# A nanobody against a GreA/GreB C-terminal domain protein

The starting design was a 122-residue nanobody that sat with all three CDRs against its target, a transcription elongation factor GreA/GreB C-terminal domain-containing protein from Alphaproteobacteria. All structures and binding outcomes here were computed, and none was measured in an assay. Numbering is sequential along each chain rather than by an antibody scheme.

Target: MTDASRPPIHLIDTEAERLGDLALAAEARLPEAAGLLLREIERAAVHAAESFPQGVVRMGARVDFVDEGTGARRTVELVYPPEADIGAGKLSILSLVGAGLIGLAEGQTIRWPDRSGAERLLKIERVLFGQD

Starting nanobody: QVQLVESGGGLVQAGGSLRLSCAASGLTFSDYITGWFRQAPGKEREFVAAILWDGITQYADSVKGRFTISRDNSKNTQYLQMNSLKPEDTAVYYCAADRDNIGGTDGEGYYWGQGTQVTVSS

In silico complex, binder last:
Amino acid sequence: MTDASRPPIHLIDTEAERLGDLALAAEARLPEAAGLLLREIERAAVHAAESFPQGVVRMGARVDFVDEGTGARRTVELVYPPEADIGAGKLSILSLVGAGLIGLAEGQTIRWPDRSGAERLLKIERVLFGQD
Amino acid sequence: QVQLVESGGGLVQAGGSLRLSCAASGLTFSDYITGWFRQAPGKEREFVAAILWDGITQYADSVKGRFTISRDNSKNTQYLQMNSLKPEDTAVYYCAADRDNIGGTDGEGYYWGQGTQVTVSS
């Protein structure tokens, strides 16, 4: 997959602002994740909360995704860093994979680096937000 | 090929201490979330401690203040210092590593060691 196959992403306007502030504040400590997140925010289609599409990863969503290279399946809840909790499956937005999931819709795939710089192909299988 | 090898388990009296080690080959621990899980007979495997890629540590409530996780990246090895051990800490302890989340619900794709037995006598 090339950059031309990268899917559009969608962000809630207030989340895009908060995530931008978060990424800038973390840039010195976590330059890879912060830089990738800023790049995603820059390219995002931004929506008001009341018009945000269903089935799109937003902060607080529970996300089922697949690493298509390995077949590995994961379920995570995407959270802000103070809420991260490994034992409960709550993944920080400032993780590399967290920054890659935000704004994607069910069925979409993104080419995304791991910490070694190798590329992964991550597919969103299901997005749940709220009480379901 | 990835291999995680635990050591340092054994029999210890309540109140005592043990230090577990986990050496990795085939992956670089600093690129991963790494940690420890444990499983007592007849119980589900439970989270004990983790080190995130940014160096921040997390602990299960049952071990906070007694256990300390650390990692020596130059040796590609992580450690679990276990102090003030109790009989309920008796379990097989597993080293784990994952790129995304070692506490995920599906378990697939995690790297796991063979486990090392810790037995705490009263």

The binder gathered I33, F47, A50, L52 and I102 around target I86, while its Q58 hydrogen-bonded to the target backbone at A84 and I86. Binder W53 lay against target L94, S95 and R115. CDR3 met a more charged surface, forming salt bridges from D98 to target R74, from R99 to target D67 and D114, and from D100 to target R120.

A script chose the mutations. Each variant was built on the parent, meaning the best design up to that point.

## CDR2 and the CDR3 contact with target R120

With Q to N at position 58 and D to E at position 100 in place, the binder was predicted to underperform the parent. Both mutations preserved the functional group but changed its reach, shortening the amide that met the target backbone and lengthening the acid that met target R120. No reliable pose emerged to show which mattered.

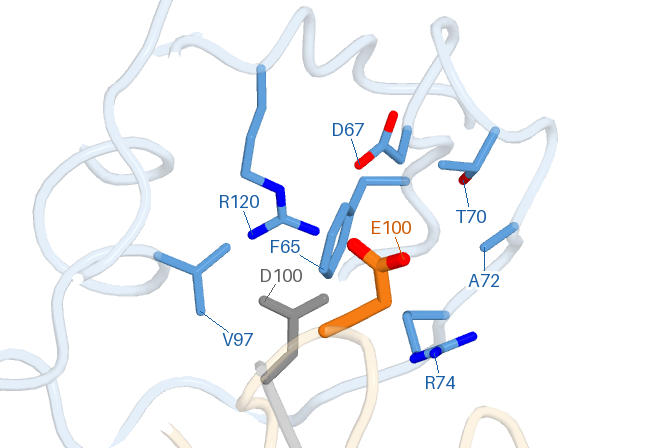
D to E at position 100, laid onto the parent's pose near target F65, V97 and R120, with the old side chain gray, the new one orange and target residues blue. Each close-up shows one of several predicted models, with close polar atoms joined by dashes; the text goes by what most predictions agree on, which may be fewer bonds.

The mutations D to V at position 100 and D to E at position 106 severely compromised predicted affinity. Binder D100 had rested on target F65 and V97 while pairing with R120, whereas binder D106 had no steady partner. Losing the salt bridge may have hurt in this parent, but the variant could not be placed with confidence.

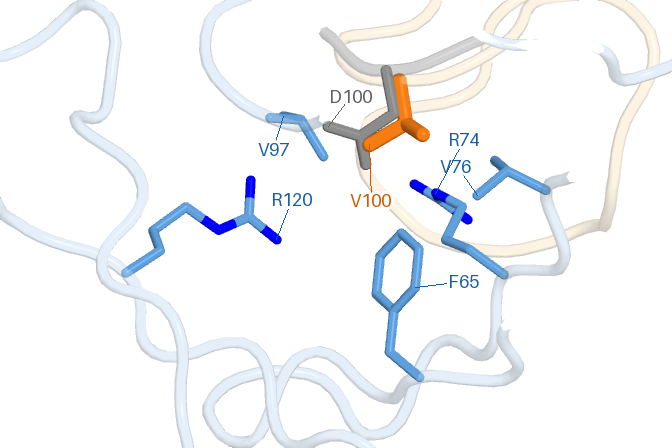
D to V at position 100, with target F65, V97 and R120.

Due to D to P at position 100 and D to Q at position 106, the modelled interaction was badly undermined. These mutations took negative charge from a loop facing target arginines, and proline also restricted its backbone. Either effect could have contributed, although the pose was too uncertain to tell.

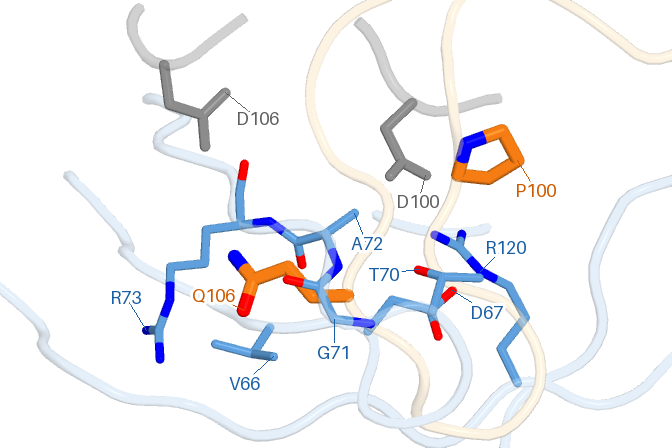
D to P at position 100 and D to Q at position 106, laid onto the parent's pose near target D67, A72 and R120.

Next came L to F at position 52, W to I at position 53 and D to E at position 54, and computed affinity worsened sharply. The original residues had covered target I86, the surface around L94, and L30, respectively. Much of the CDR2 face was thus reshaped at once, and without a dependable pose the contacts offered no explanation.

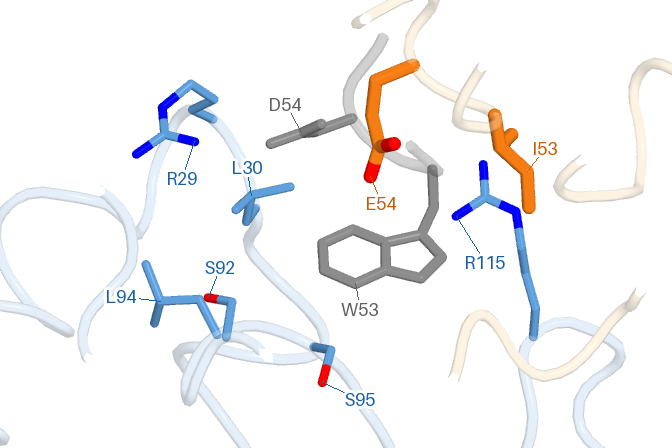
W to I at position 53 and D to E at position 54, with target R29, L30, L94 and R115.

The variant carrying D to L at position 100 and Y to M at position 110 was a weaker predicted binder than the parent. Leucine resembled aspartate in shape but could not pair with target R120, and methionine removed the ring that had lain against target R74. Where the new side chains went was unresolved, and the starting design remained the parent.

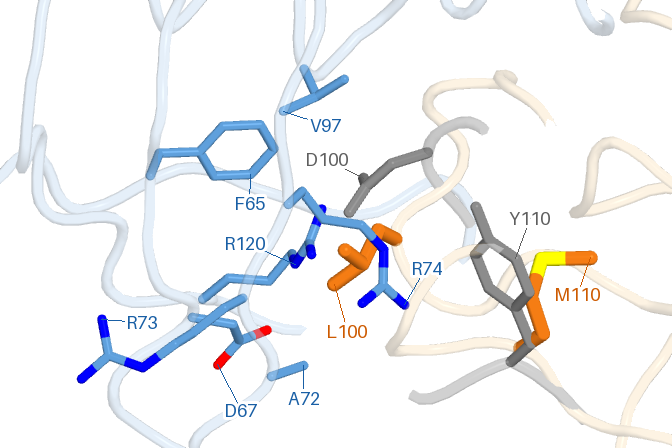
D to L at position 100 and Y to M at position 110, laid onto the parent's pose near target F65, R74 and R120.

## The target's L96 backbone and the surrounding loops

Applied to the parent, Q to N at position 58 and N to D at position 101 favored predicted binding, and both were carried forward. Binder N58 kept the hydrogen bonds to the backbone of target A84 and I86. Binder N101 had only grazed the target, but D101 hydrogen-bonded to the backbone of target L96 and lay against L96 and R115, plausibly providing a new anchor.

The pose shifted as well. The salt bridges from binder D98 to target R74 and from binder R99 to target D67 disappeared, while binder D31 gained a backbone hydrogen bond to target R115 and binder Y32 settled against the same arginine.

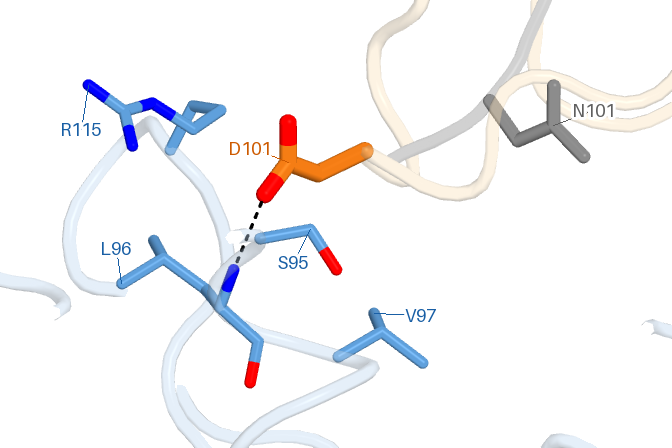
N to D at position 101, with the old binder laid onto the new pose beside target S95, L96, V97 and R115.

With R to T at position 99, G to P at position 103 and E to D at position 108, the binder was predicted to fall far short of its parent. Binder R99 and G103 had made only glancing contacts, while E108 had engaged target R74. No trustworthy pose was found, though proline in place of a flexible glycine may have distorted CDR3.

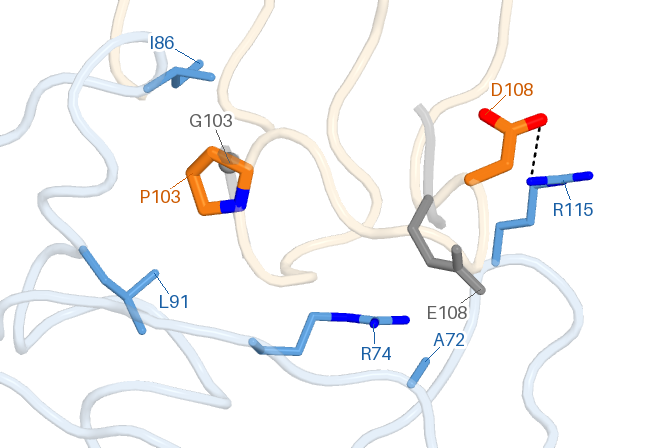
G to P at position 103 and E to D at position 108, with target A72, R74 and I86.

The mutations I to F at position 56, I to L at position 102 and T to L at position 105 reduced expected affinity. Binder I102 had by now settled against target F65, R74 and V97, binder T105 lay on target I86, and binder I56 brushed target P81. Extra bulk or altered branching may have fitted poorly, but there was no firm pose to confirm it.

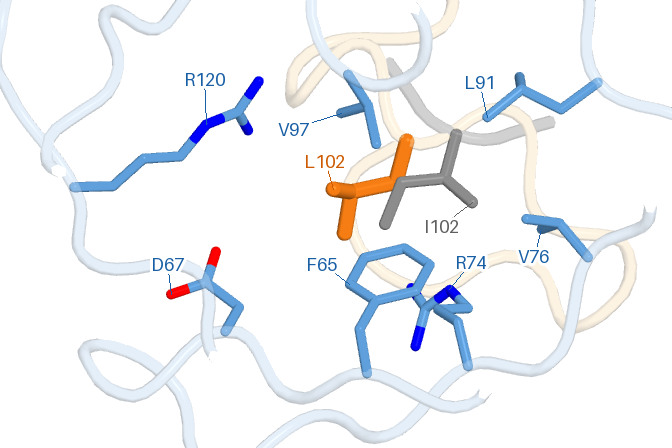
I to L at position 102, with target F65, R74 and V97.

Owing to Y to L at position 32, D to I at position 100 and D to N at position 106, the computed interaction was greatly weakened. In the parent, binder D100 had paired with target R74 and R120, binder D106 with target R74, and binder Y32 had leaned on target R115. The variant's placement was uncertain, but neutralizing both acids probably left the arginines short of partners.

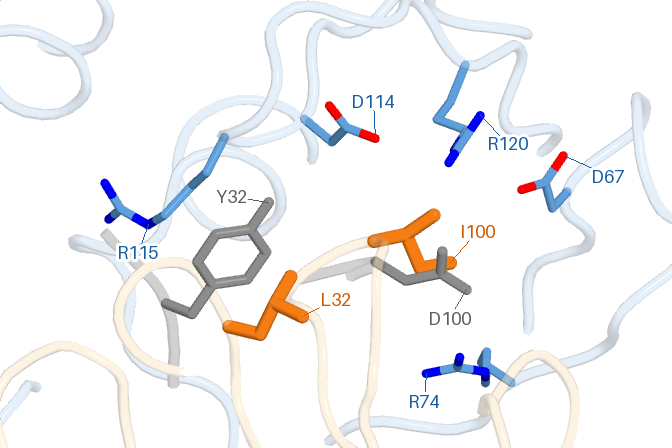
D to I at position 100 and Y to L at position 32, with target R74, R115 and R120.

## The CDR2 edge and the target's R115 loop

The next variant combined W to I at position 53, D to E at position 54 and T to A at position 105, and predicted affinity improved, making it the parent. Binder W53 had covered target L30, S92, L94 and S95, whereas I53 only skimmed target L30 and R115. The acid at 54 traded a salt bridge with target R29 for a hydrogen bond to S92, and binder A105 stayed on target I86.

These contacts did not readily explain the gain. The same mutations at 53 and 54 had appeared in an earlier losing variant, so the parent or the accompanying mutation seemed to matter.

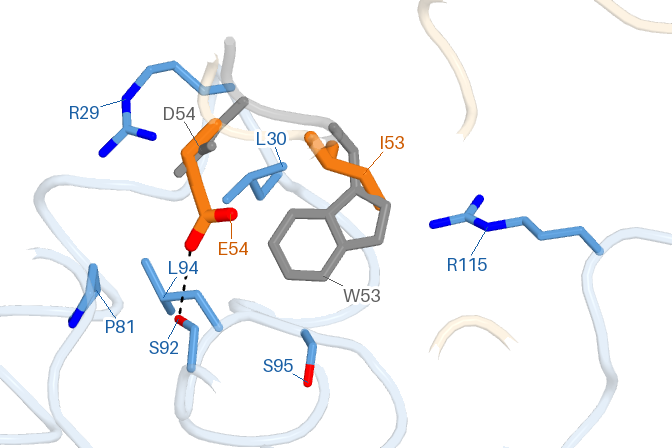
W to I at position 53 and D to E at position 54, with target R29, L30, S92 and R115.

The variant with R to E at position 99 and Y to V at position 110 was modelled as a much weaker binder. An acid might have seemed apt, since binder R99 sat near the like charge of target R120, and E99 did retain a backbone hydrogen bond to target R115. However, binder V110 made no steady contact, binder Y32 left target R115, and binder D100 lost its salt bridge to target R74. Those losses may have outweighed any relief of repulsion.

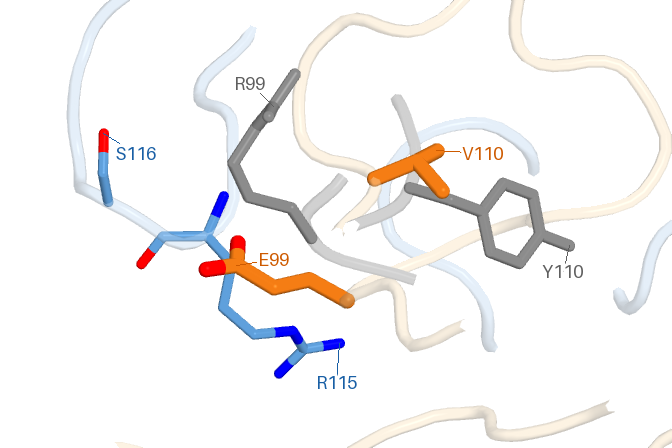
R to E at position 99 and Y to V at position 110, with the old binder laid onto the new pose and target R115 and S116 drawn.

## Between target I86 and the R74 and R120 pair

Introduced into the parent, L to F at position 52 and I to E at position 102 favored computed binding, and both were kept. Binder F52 covered target A84 and I86 as leucine had. Binder E102 gave up contact with target W112 but still lay along F65, R74 and V97, and it added salt bridges to target R74 and R120. Glutamate probably suited this site because its methylenes could rest on the nonpolar surface while its carboxylate reached the arginines. Meanwhile, binder D100 lost its own pairing with target R74.

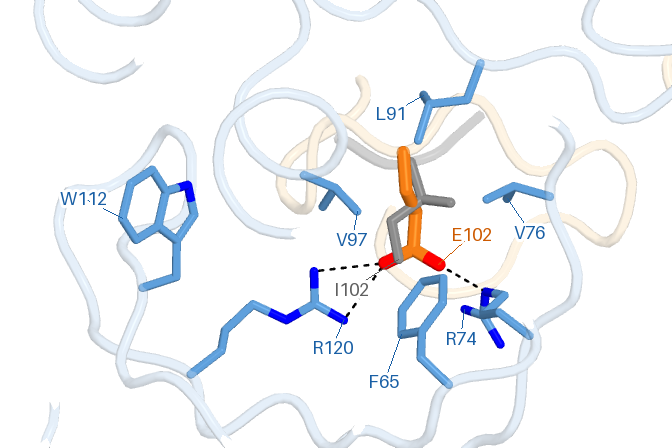
I to E at position 102, with target F65, R74, V97 and R120.

With I to V at position 33 and G to A at position 104 in place, the binder was predicted to outbind the parent and replaced it. Position 33 remained only lightly in touch with target I86, while binder A104 found target R74. Binder D101 gained a main-chain hydrogen bond with target V97 as binder D100 lost its backbone hydrogen bond to target R120, suggesting a small, useful settling of CDR3.

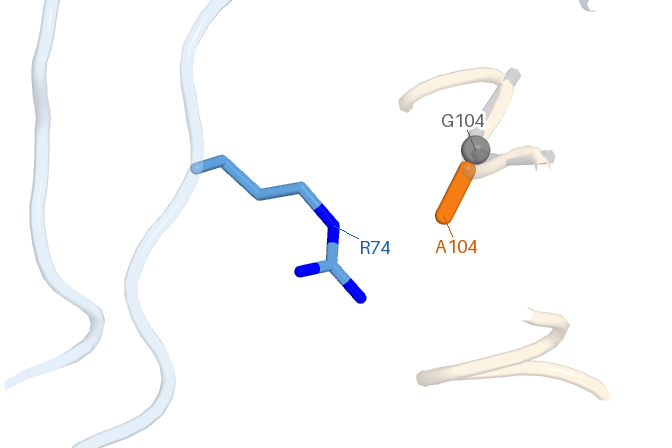
G to A at position 104, beside target R74.

The mutations F to G at position 52 and E to K at position 108 cut predicted affinity steeply. Glycine abandoned the packing against target A84 and I86. Lysine put a positive charge near target R74 and scarcely reached it, where glutamate had lain against target A72 and R74. Both were plausible liabilities, and new contacts from binder F47 and E54 did not compensate.

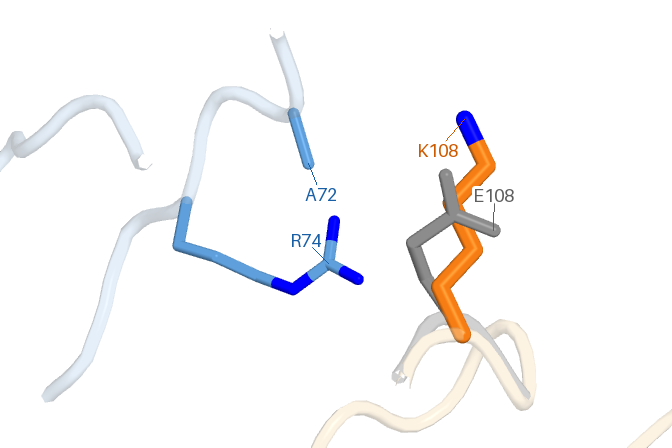
E to K at position 108, with target A72 and R74.

Due to R to K at position 99, D to W at position 100 and Y to W at position 110, the modelled interaction was reinforced, and this variant became the parent. Binder K99 lost the salt bridge to target D114 but kept the main-chain bond with R115 and touched S116. Binder W100 spread over target A72, D114 and R120, binder W110 reached target I86, and binder E108 gained a salt bridge to target R74.

Every earlier variant replacing binder D100 had lost. With binder E102 now serving target R120, the aspartate may have become dispensable, especially as it sat near the like charges of target D67 and D114. No variant isolated the tryptophan's contribution, however.

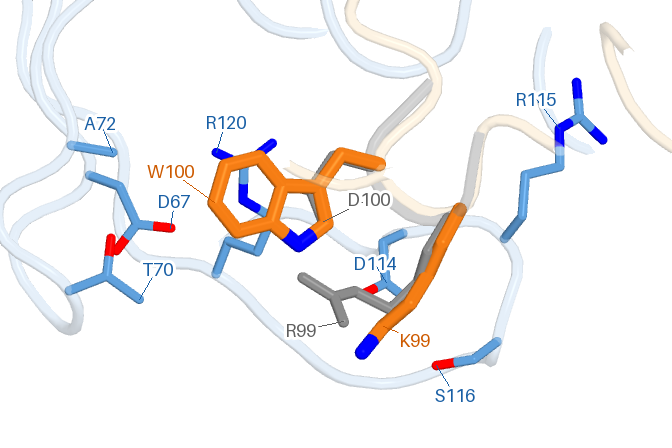
D to W at position 100 and R to K at position 99, with target A72, D114, R115, S116 and R120.

## CDR3 against target S95 to V97

A further variant brought A to M at position 50, D to S at position 101 and A to Y at position 104, and expected affinity worsened greatly. Binder D101 had been hydrogen-bonded to the backbone of target L96 and V97 and paired with R115. Serine lacked its charge and reach, and the larger residues at 50 and 104 could have crowded target I86, but no convincing pose was available to separate these ideas.

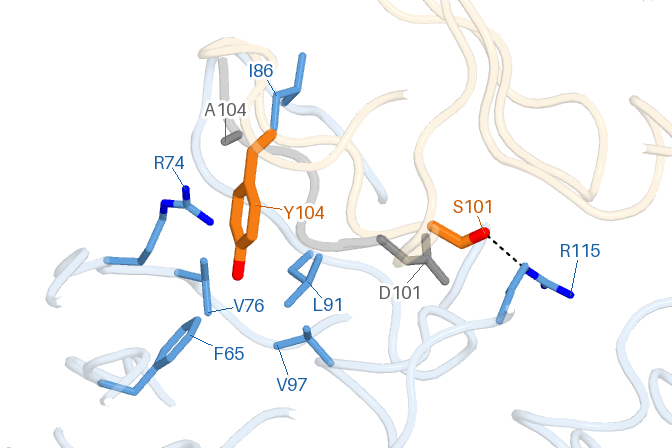
D to S at position 101 and A to Y at position 104, with target R74, I86, V97 and R115.

The variant bearing D to F at position 101 and A to D at position 104 was a far weaker predicted binder. The pose shifted, and binder F101 lay against target L30, L94 and S95 without any of the aspartate's polar bonds. Binder D104 remained marginal, while binder K99 lost its hold on target R115 and S116. Nonpolar contact at 101 was apparently a poor substitute for the polar anchor.

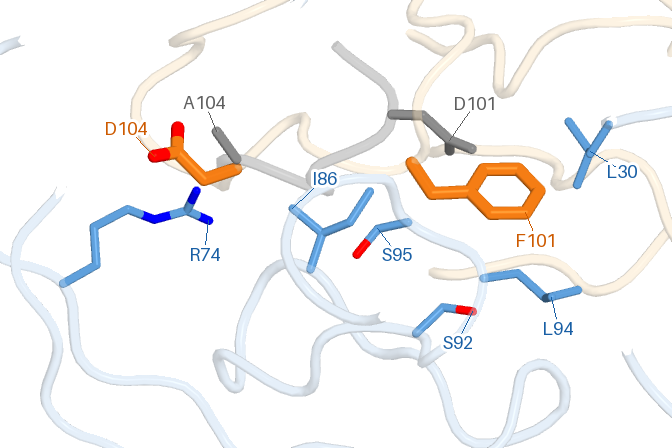
D to F at position 101 and A to D at position 104, with the old binder laid onto the new pose near target L30, R74, I86 and L94.

Applied to the parent, F to L at position 52, D to P at position 101 and A to S at position 104 strongly disfavored computed binding. Binder L52 and S104 reproduced their predecessors' contacts. Binder P101 still touched target L96 and V97 but, having neither a carboxylate nor a backbone NH, lost the hydrogen bonds and salt bridge. That made position 101 the likeliest cause, and packing by binder K99, W100 and E102 also thinned.

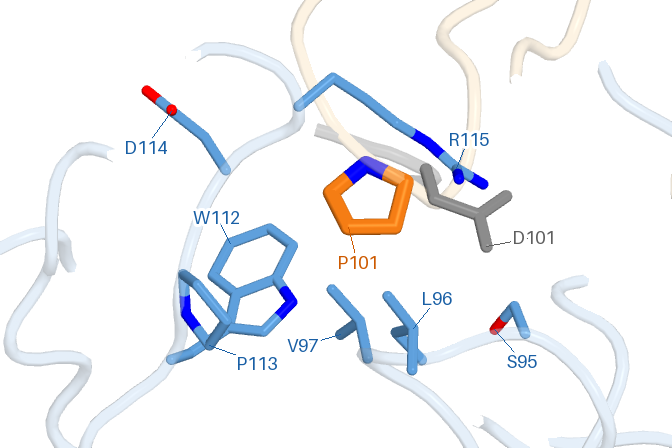
D to P at position 101, with target S95, L96, V97 and R115.

## The interface as a whole

The best design was the variant that introduced K99, W100 and W110, having inherited V33, F52, I53, E54, N58, D101, E102, A104 and A105. It was predicted to bind far better than the starting design, with a confidently modelled interface.

Final nanobody: QVQLVESGGGLVQAGGSLRLSCAASGLTFSDYVTGWFRQAPGKEREFVAAIFIEGITNYADSVKGRFTISRDNSKNTQYLQMNSLKPEDTAVYYCAADKWDEGAADGEGWYWGQGTQVTVSS

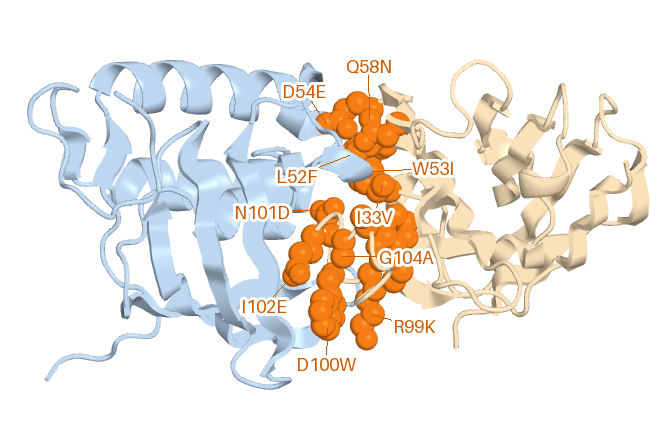
The final complex, with the target pale blue, the binder pale orange and side chains that differ from the start as orange spheres.

The predictions favored an acidic CDR3 with its charges precisely placed. Binder D101 engaged the target's L96 and V97 backbone and R115, binder E102 lay over target F65 and V97 to reach R74 and R120, and binder D106 and E108 also paired with target R74. With those acids present, tryptophan was accommodated at binder position 100, next to a basic residue at 99 whose backbone bonded to target R115.

Around target I86, the predictions favored nonpolar, largely aromatic packing from binder F47, F52, A105 and W110, with an amide at binder position 58 to meet the target backbone. They disfavored variants that replaced binder D101, removed D100 before another acid served target R120, or put glycine at 52, glutamate at 99, proline at 103 or lysine at 108. Because mutations always came in groups, these preferences were inferred from combinations and remain untested one residue at a time.